Shaping a nanobody against a molybdenum transporter protein

The target is the ATP-binding protein of a molybdenum ABC transporter from an unclassified Campylobacter, possibly just one domain of it.

Target sequence: MNVLAGKILSFHHKDEIFLVKVELERGEIFNVLMLDFPSLHAKLNSNIELLFKEDELILSSKEVLLGVENKLSLEIQSFTKGAILSQVFFKDNLSALLSNEAFELLNLAPSQKIFGYIKPSDIMLKV

The binder is a 113-residue nanobody, starting from: QVQLQESGGGLVQPGGSLRLSCAASGTNSRLFDVGWYRQAPGKERELVASITSDDSTNYAESVEGRFTISRDNVKNTLYLQMNSLKPEDTAMYYCRDFLRLSWGQGTQVTVSS

Computed backbone of the complex, before any changes:
């Protein structure tokens, strides 16, 4: 489970759907799309954690324009290759999990800087 | 691409009011999600109010009920109406564009008797 710390910048909702904008301690601004975000917890400057799975972090060797606005600039520290899956470890205790085939296509190296993308709906918020 | 200019700061007595403005200019100066921050001496900048592109507003607890954020999309201008000012509101106030990550230069607000 990846964990990023941040503060709430804005939020609004229609019906049960909330769109929350968070500034990460790292400096990126993320959108989080969720159901039933309680308004009592939705304060500006509230400290909050963003949680997402390692297989929800989409890796790209190039900066690309996607229909996914949440982007991380990542620096590779190490990687491990299992029987089916490979895990890539980044600075700030972040990691990604991919198939061995996807890992080989990226042709990654230690200290390489790459990009990670996360859909707003794949993120959970924790107060 | 977007340049932000704050104005409207000054010296005011406790209980007074000020209205800050933030004018956006540049080749693509349309405002989307934007906010007001403040920074007191020796403290980090803190967000005090934000407004989304669909005019949803949010406020820090310390200013809710006293401050009102608004904007004029024709003038590309963000406003902060500050009422019932307290000495702890003394700070440099900055506007910020969340889409382009742009900051203004700041305007000083000083609340003292």
């Amino acid at each position: 489970m990846n964990v990023l710390a941040g503060k709430i910048l804005s939020f609004h909702h229609k019906d049960e759907i909330f769109l929350v904008k968070v500034e990460l301690e790292r400096g990126e601004i993320f959108n989080v799309l969720m159901l039933d975000f309680p308004s009592l917890h939705a304060k500006l400057n509230s400290n909050i954690e963003l949680l997402f799975k390692e297989d929800e972090l989409i890796l790209s060797s190039k900066e690309v324009l996607l229909g996914v606005e949440n982007k991380l600039s990542l620096e590779i520290q190490s990687f491990t290759k299992g029987a089916i899956l490979s895990q890539v470890f980044f600075k700030d205790n972040l990691s990604a999990l991919l198939s061995n085939e996807a890992f080989e296509l990226l042709n990654l190296a230690p200290s390489q800087k790459i990009f990670g993308y996360i859909k707003p709906s794949d993120i959970m918020l924790k107060v | 691409q977007v340049q932000l200019q704050e104005s409207g700061g000054g010296l005011v007595q406790p209980g007074g009011s000020l209205r800050l403005s933030c004018a956006a200019s540049g080749t693509n100066s349309r405002l989307f999600d934007v906010g007001w921050y403040r920074q007191a001496p020796g403290k980090e900048r803190e967000l005090v109010a934000s407004i989304t592109s669909d005019d949803s507003t949010n406020y820090a607890e310390s200013v809710e009920g006293r401050f009102t954020i608004s904007r004029d999309n024709v003038k590309n201008t963000l406003y902060l109406q500050m009422n019932s000012l307290k000495p702890e509101d003394t700070a440099m106030y900055y506007c910020r564009d969340f889409l382009r990550l742009s900051w203004g230069q700041g305007t000083q607000v000083t609340v003292s008797s």

Numbering runs sequentially along each chain, with no antibody scheme. The site is mostly strand: the target's Ile8 to His13, with Lys21, Glu23, Ile29 and Asn45 nearby, and Lys43 and Leu44 in a loop. The nanobody meets it with all three CDRs and part of its framework. Every structure here, and every verdict on whether binding rises, falls or holds, is computed rather than measured.

Round 1. For binding to the target, S50E/S56Y is predicted to be harmful. In the starting design's CDR2, Ser50 hydrogen-bonds to the backbone of the target's Leu9, and Ser56 rests against the target's His12. The variant has no reliable pose. A long, charged glutamate may fit poorly so close to a backbone, but either edit could be responsible.

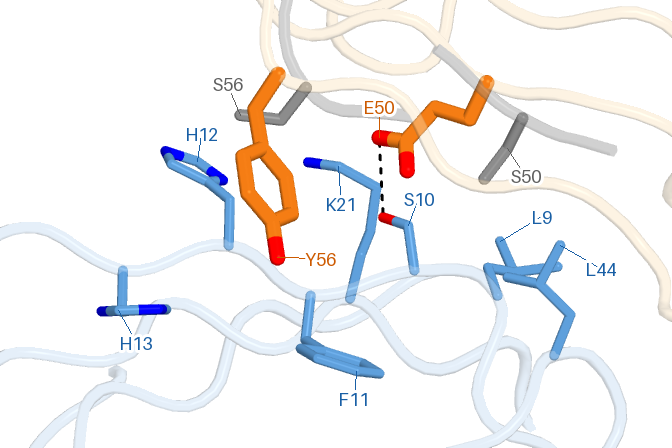
S50E/S56Y near the target's Leu9 and His12, with old side chains gray, new ones orange and target residues blue. The close-ups each come from a single predicted structure, whose polar contacts are dashed; a bond that most other predictions lack is treated as absent in the text.

Round 2. The predicted effect of R96K/F98I on affinity is detrimental. In CDR3, Arg96 forms a salt bridge with the target's Glu23, while Phe98 lies against its Leu9, Lys21 and Ile29. Lysine keeps the charge with less reach, and isoleucine gives up the flat ring. Either might loosen the fit, though the variant cannot be placed with confidence.

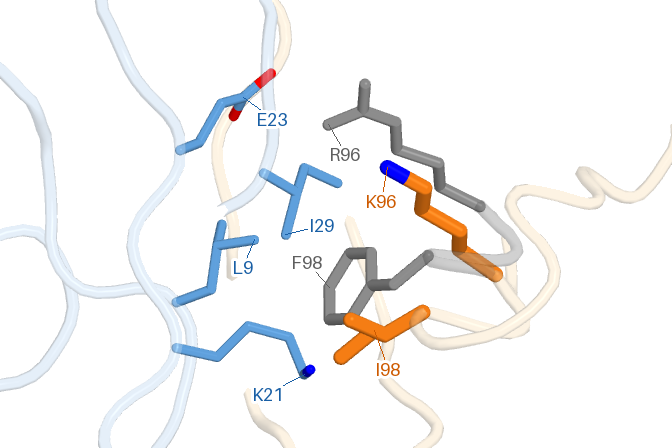
R96K/F98I beside the target's Leu9, Lys21, Glu23 and Ile29.

Round 3. Modelled affinity following T52P/L101I turns out higher, making this the current lead. The partners stay the same: binder position 52 packs against the target's His12, and 101 against its Ile29. Proline may stiffen CDR2, or isoleucine may fit more snugly, but the contacts do not explain the gain.

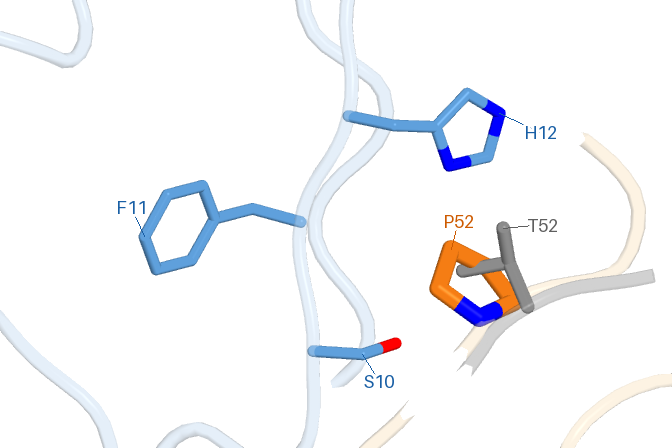
T52P beside the target's Ser10, Phe11 and His12.

Round 4. The S50N/Y59W variant is predicted to bind far worse than the current lead, and its placement is uncertain. It replaces the serine bonded to the target's Leu9 backbone and enlarges a CDR2 tyrosine that only grazes the target's Leu44. Both losing variants at position 50 lengthen the side chain, which suggests tight space, though neither tests it alone.

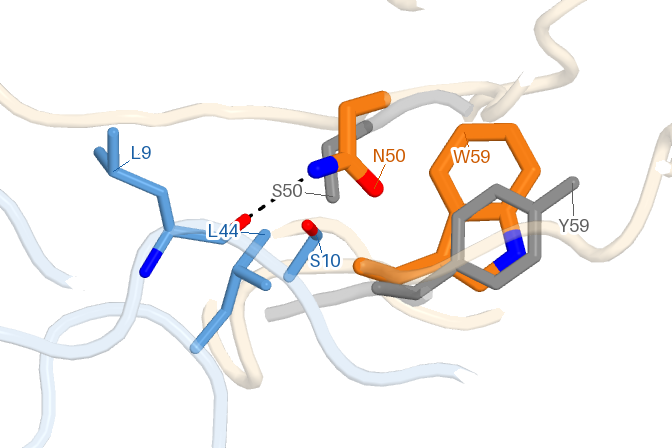
S50N/Y59W with the target's Leu9, Ser10 and Leu44.

Round 5. For binding, P52T/S56T is expected to be harmful. Both binder positions sit against the target's His12 in the current lead. One edit removes proline's rigidity and the other adds a methyl group, but without a dependable pose the cause stays open.

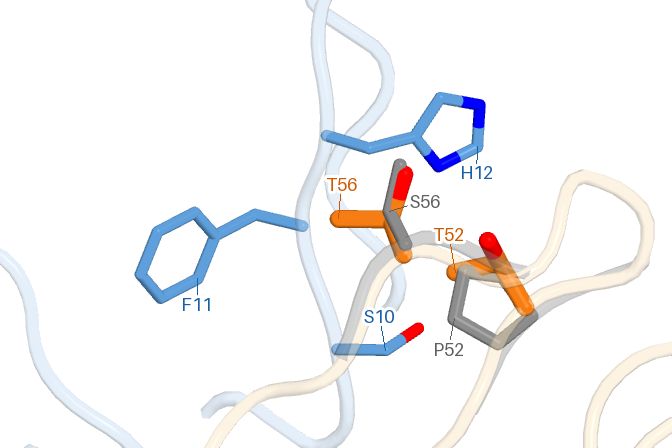
P52T/S56T next to the target's Ser10, Phe11 and His12.

Round 6. The computed effect of D33H/S56D/R96K/F98W on affinity is strongly detrimental. In CDR1, histidine removes the negative charge that pairs Asp33 with the target's Lys21. The other edits put an acid by the target's His12, shorten the partner of its Glu23 and enlarge the ring on its Leu9. No convincing pose emerges to separate these effects.

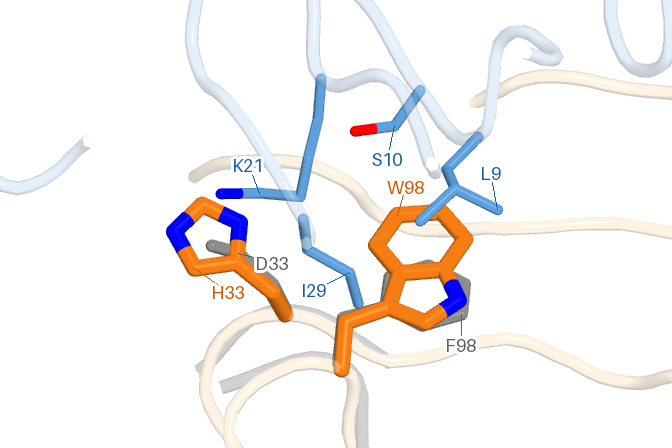
D33H and F98W, laid onto the earlier design's pose, near the target's Leu9, Ser10, Lys21 and Ile29.

Round 7. Predicted affinity following Y59W/R96N turns out much lower, with no settled pose. Asparagine is short and neutral, so it cannot reproduce Arg96's salt bridge to the target's Glu23. That is a plausible cost, but the bulky tryptophan near the target's Leu44 has now featured in two large drops.

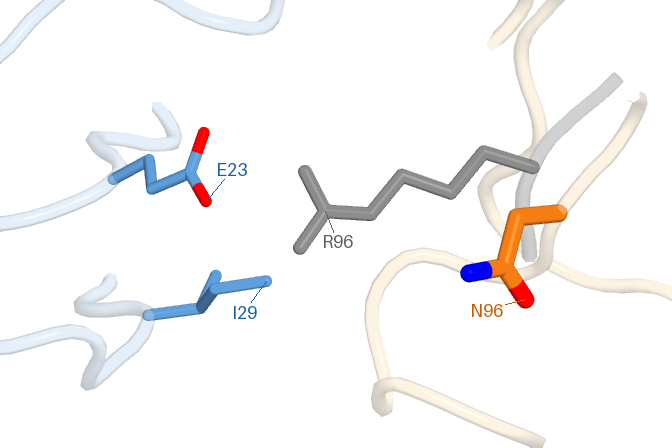
R96N with the target's Glu23 and Ile29.

Round 8. The S29A/R30E/P52T/I101Q variant is predicted to bind about as well, so the round 3 design stays the current lead. Binder positions 29 and 30 in CDR1 make no lasting contact before or after. Thr52 still meets the target's His12, and Gln101 its Ile29, suggesting that neither proline nor isoleucine is essential here. The binder's Asp33 trades its salt bridge with Lys21 for a hydrogen bond to the target's Ser10.

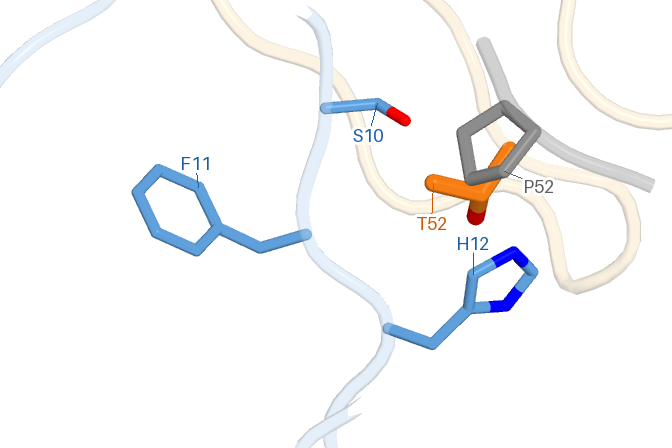
P52T against the target's Ser10, Phe11 and His12.

Round 9. For binding to the target, S53T/S56T/Y59K/I101Q is predicted to be beneficial, and all four edits carry forward. Thr53 now brushes the target's His12, Thr56 keeps packing against it, and Lys59 only skims its Leu44, as tyrosine did. Gln101 stays on the target's Ile29, presumably using its nonpolar stem. The binder's Asp33 gains a hydrogen bond to Ser10. These small shifts single out no one edit.

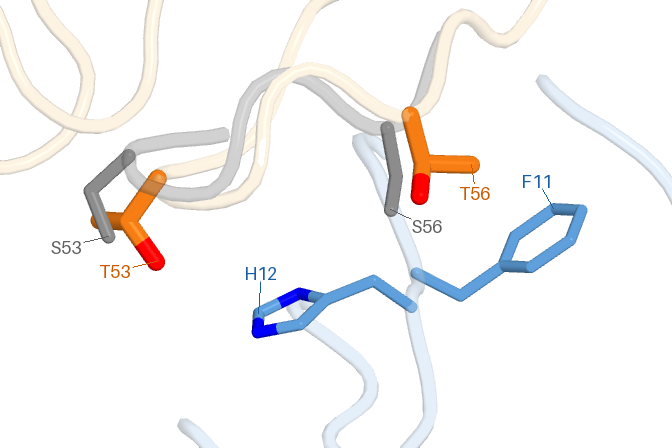
S53T/S56T beside the target's Phe11 and His12.

Round 10. The modelled effect of T53D/T56Y on affinity is beneficial, giving a new current lead. Where Thr56 reached only the target's His12, Tyr56 spreads across Phe11, His12 and His13. Asp53 remains peripheral, and the binder's Asp54 loses its contact with His12. The broad ring covering more of the strand is the likelier source of the gain, which in turn casts suspicion on Glu50 in round 1.

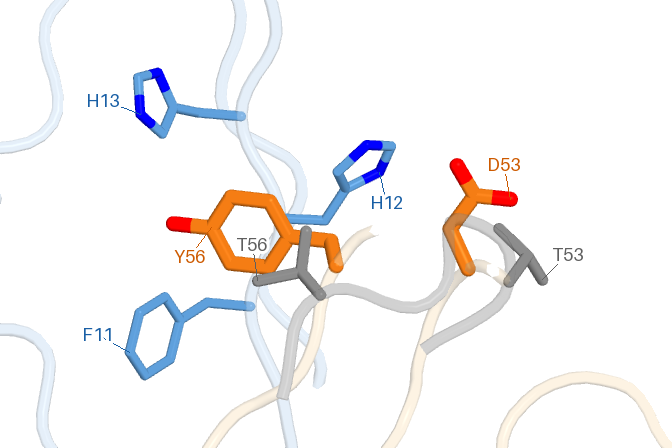
T53D/T56Y along the target's Phe11, His12 and His13.

Round 11. Computed affinity following D54P/K59Y turns out higher, and both edits join the current lead. Binder position 54 has no steady contact either way, and the restored Tyr59 hardly meets the target's Leu44. Elsewhere, Tyr56 gains a hydrogen bond to the target's His13, while Asp33 loses its salt bridge to Lys21. The benefit may be indirect, perhaps with proline shaping CDR2 around the tyrosine.

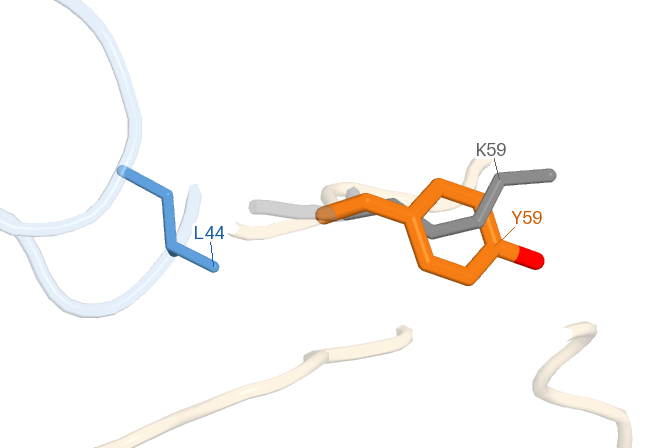
K59Y near the target's Leu44.

Round 12. The P52H/Y56S variant is predicted to bind far worse. Ser56 retains only the target's His12, giving up Phe11 and both the packing and the hydrogen bond at His13. His52 also keeps His12 but loses proline's contact with Ser10. The binder's Asp33 switches from Ser10 back to its Lys21 salt bridge, and Phe98 regains Ile29. Evidently these do not make up for the reduced cover of the strand.

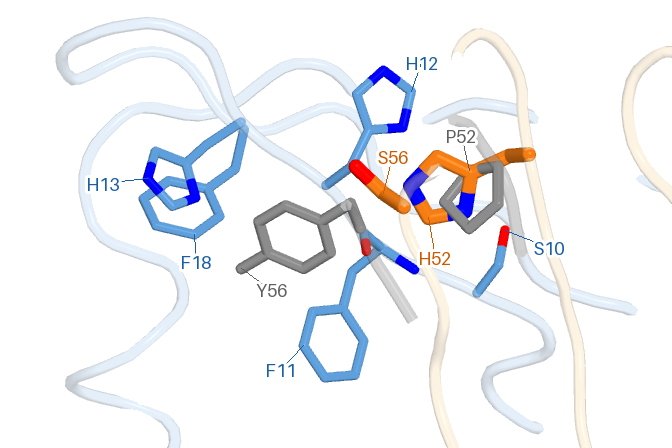
P52H/Y56S facing the target's Ser10 through His13 and Phe18.

Round 13. For binding, Y56H/R96K is expected to be harmful. Lys96 preserves the salt bridge to the target's Glu23, and Phe98 picks up its Ile29. His56 packs on the target's His12 and hydrogen-bonds to the His13 backbone, but no longer lies across Phe11 or His13. The smaller ring looks like the main cost, though lysine may contribute.

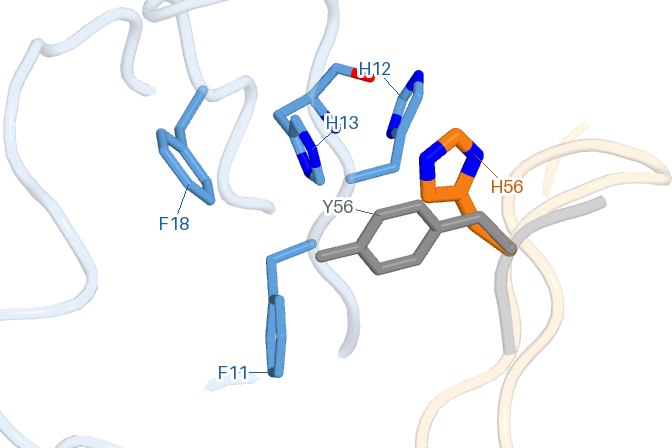
Y56H with the target's Phe11, His12, His13 and Phe18.

Round 14. The predicted effect of N58L/R96G on affinity is severely detrimental, and no trustworthy pose remains. In CDR2, Asn58 nestles among the target's Ser10, Phe11 and Leu44 and hydrogen-bonds to the Phe11 backbone. Leucine is similar in size, but its side chain cannot make that bond. Glycine, meanwhile, leaves the target's Glu23 without its partner.

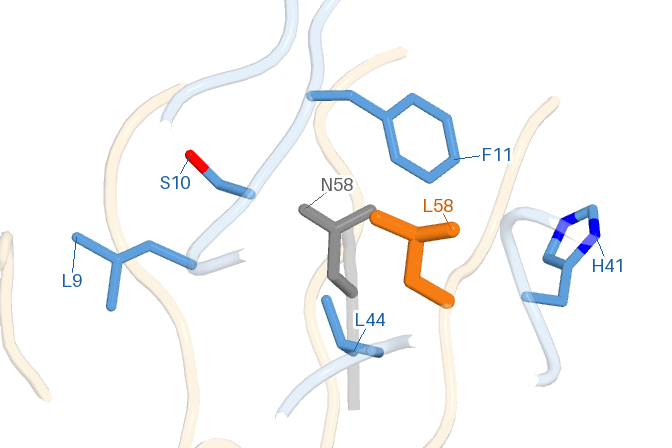
N58L among the target's Leu9, Ser10, Phe11, His41 and Leu44.

Round 15. Modelled affinity following P52I/Y56I/R96L/F98Y turns out far lower. Branched isoleucines replace both rings on the target's His12, leucine removes the charge facing its Glu23, and tyrosine adds a hydroxyl to the ring on its Leu9. The pose is too uncertain to show which matters most.

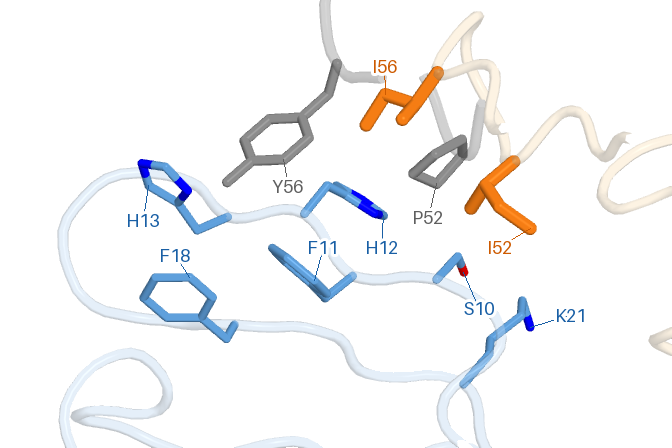
P52I/Y56I near the target's Ser10 through His13, Phe18 and Lys21.

Round 16. The D33E/P52T variant is predicted to bind much worse. The longer Glu33 forms a salt bridge with the target's Lys21 but drops the hydrogen bond to Ser10, and Thr52 only grazes Ser10, His12 and Lys21. Phe98 gains the target's Ile29, yet the unedited Tyr56 lets go of Phe11 and His13. Since Thr52 was tolerated in round 8, the problem may be glutamate, or a need for proline once Tyr56 is present.

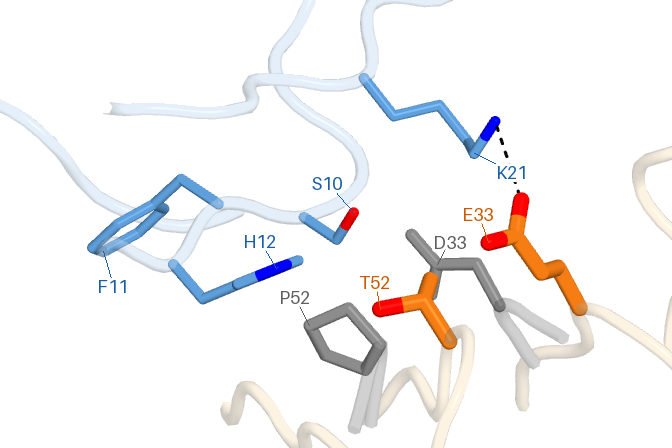
D33E/P52T beside the target's Ser10, Phe11, His12 and Lys21.

The best design overall comes from round 11. It carries T52P/S53D/D54P/S56Y/L101Q relative to the start, has a confidently modelled interface and is predicted to bind far better.

Final sequence: QVQLQESGGGLVQPGGSLRLSCAASGTNSRLFDVGWYRQAPGKERELVASIPDPDYTNYAESVEGRFTISRDNVKNTLYLQMNSLKPEDTAMYYCRDFLRQSWGQGTQVTVSS

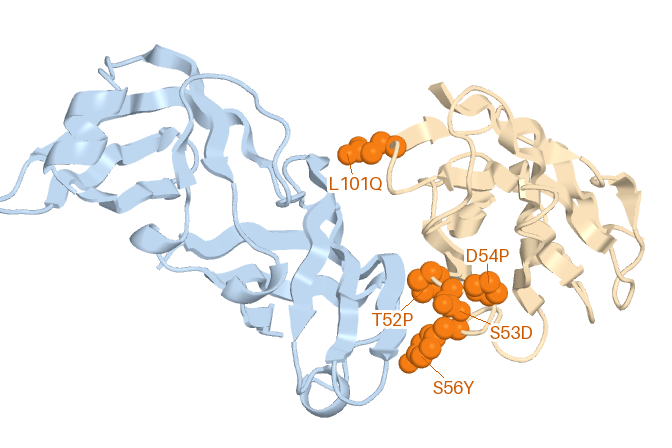
The final complex, with the target pale blue, the binder pale orange and side chains that differ from the start as orange spheres.

The predictions favor a binder that covers the target's strand from Leu9 to His13. That means tyrosine at 56 to span Phe11 to His13, proline at 52 against Ser10 and His12, and small polar Ser50 and Asn58 bonding to the strand's backbone. Aspartate suits position 33, where it bonds to Ser10. Variants that restore the Lys21 salt bridge while uncovering the strand fare badly.

Around that core, the models favor Arg96 opposite the target's Glu23 and Phe98 on its Leu9 and Lys21. Position 101 accepts leucine, isoleucine or glutamine against Ile29. In the framework, Leu47 packs on the target's Leu9 and Leu44 and makes a backbone hydrogen bond with Asn45, and Glu61 pairs with Lys43, though neither is varied.

The changes to avoid are shrinking Tyr56, lengthening Ser50, putting tryptophan at 59, and replacing Asp33, Asn58, Arg96 or Phe98. Because edits always arrive in groups, each of these preferences is an inference.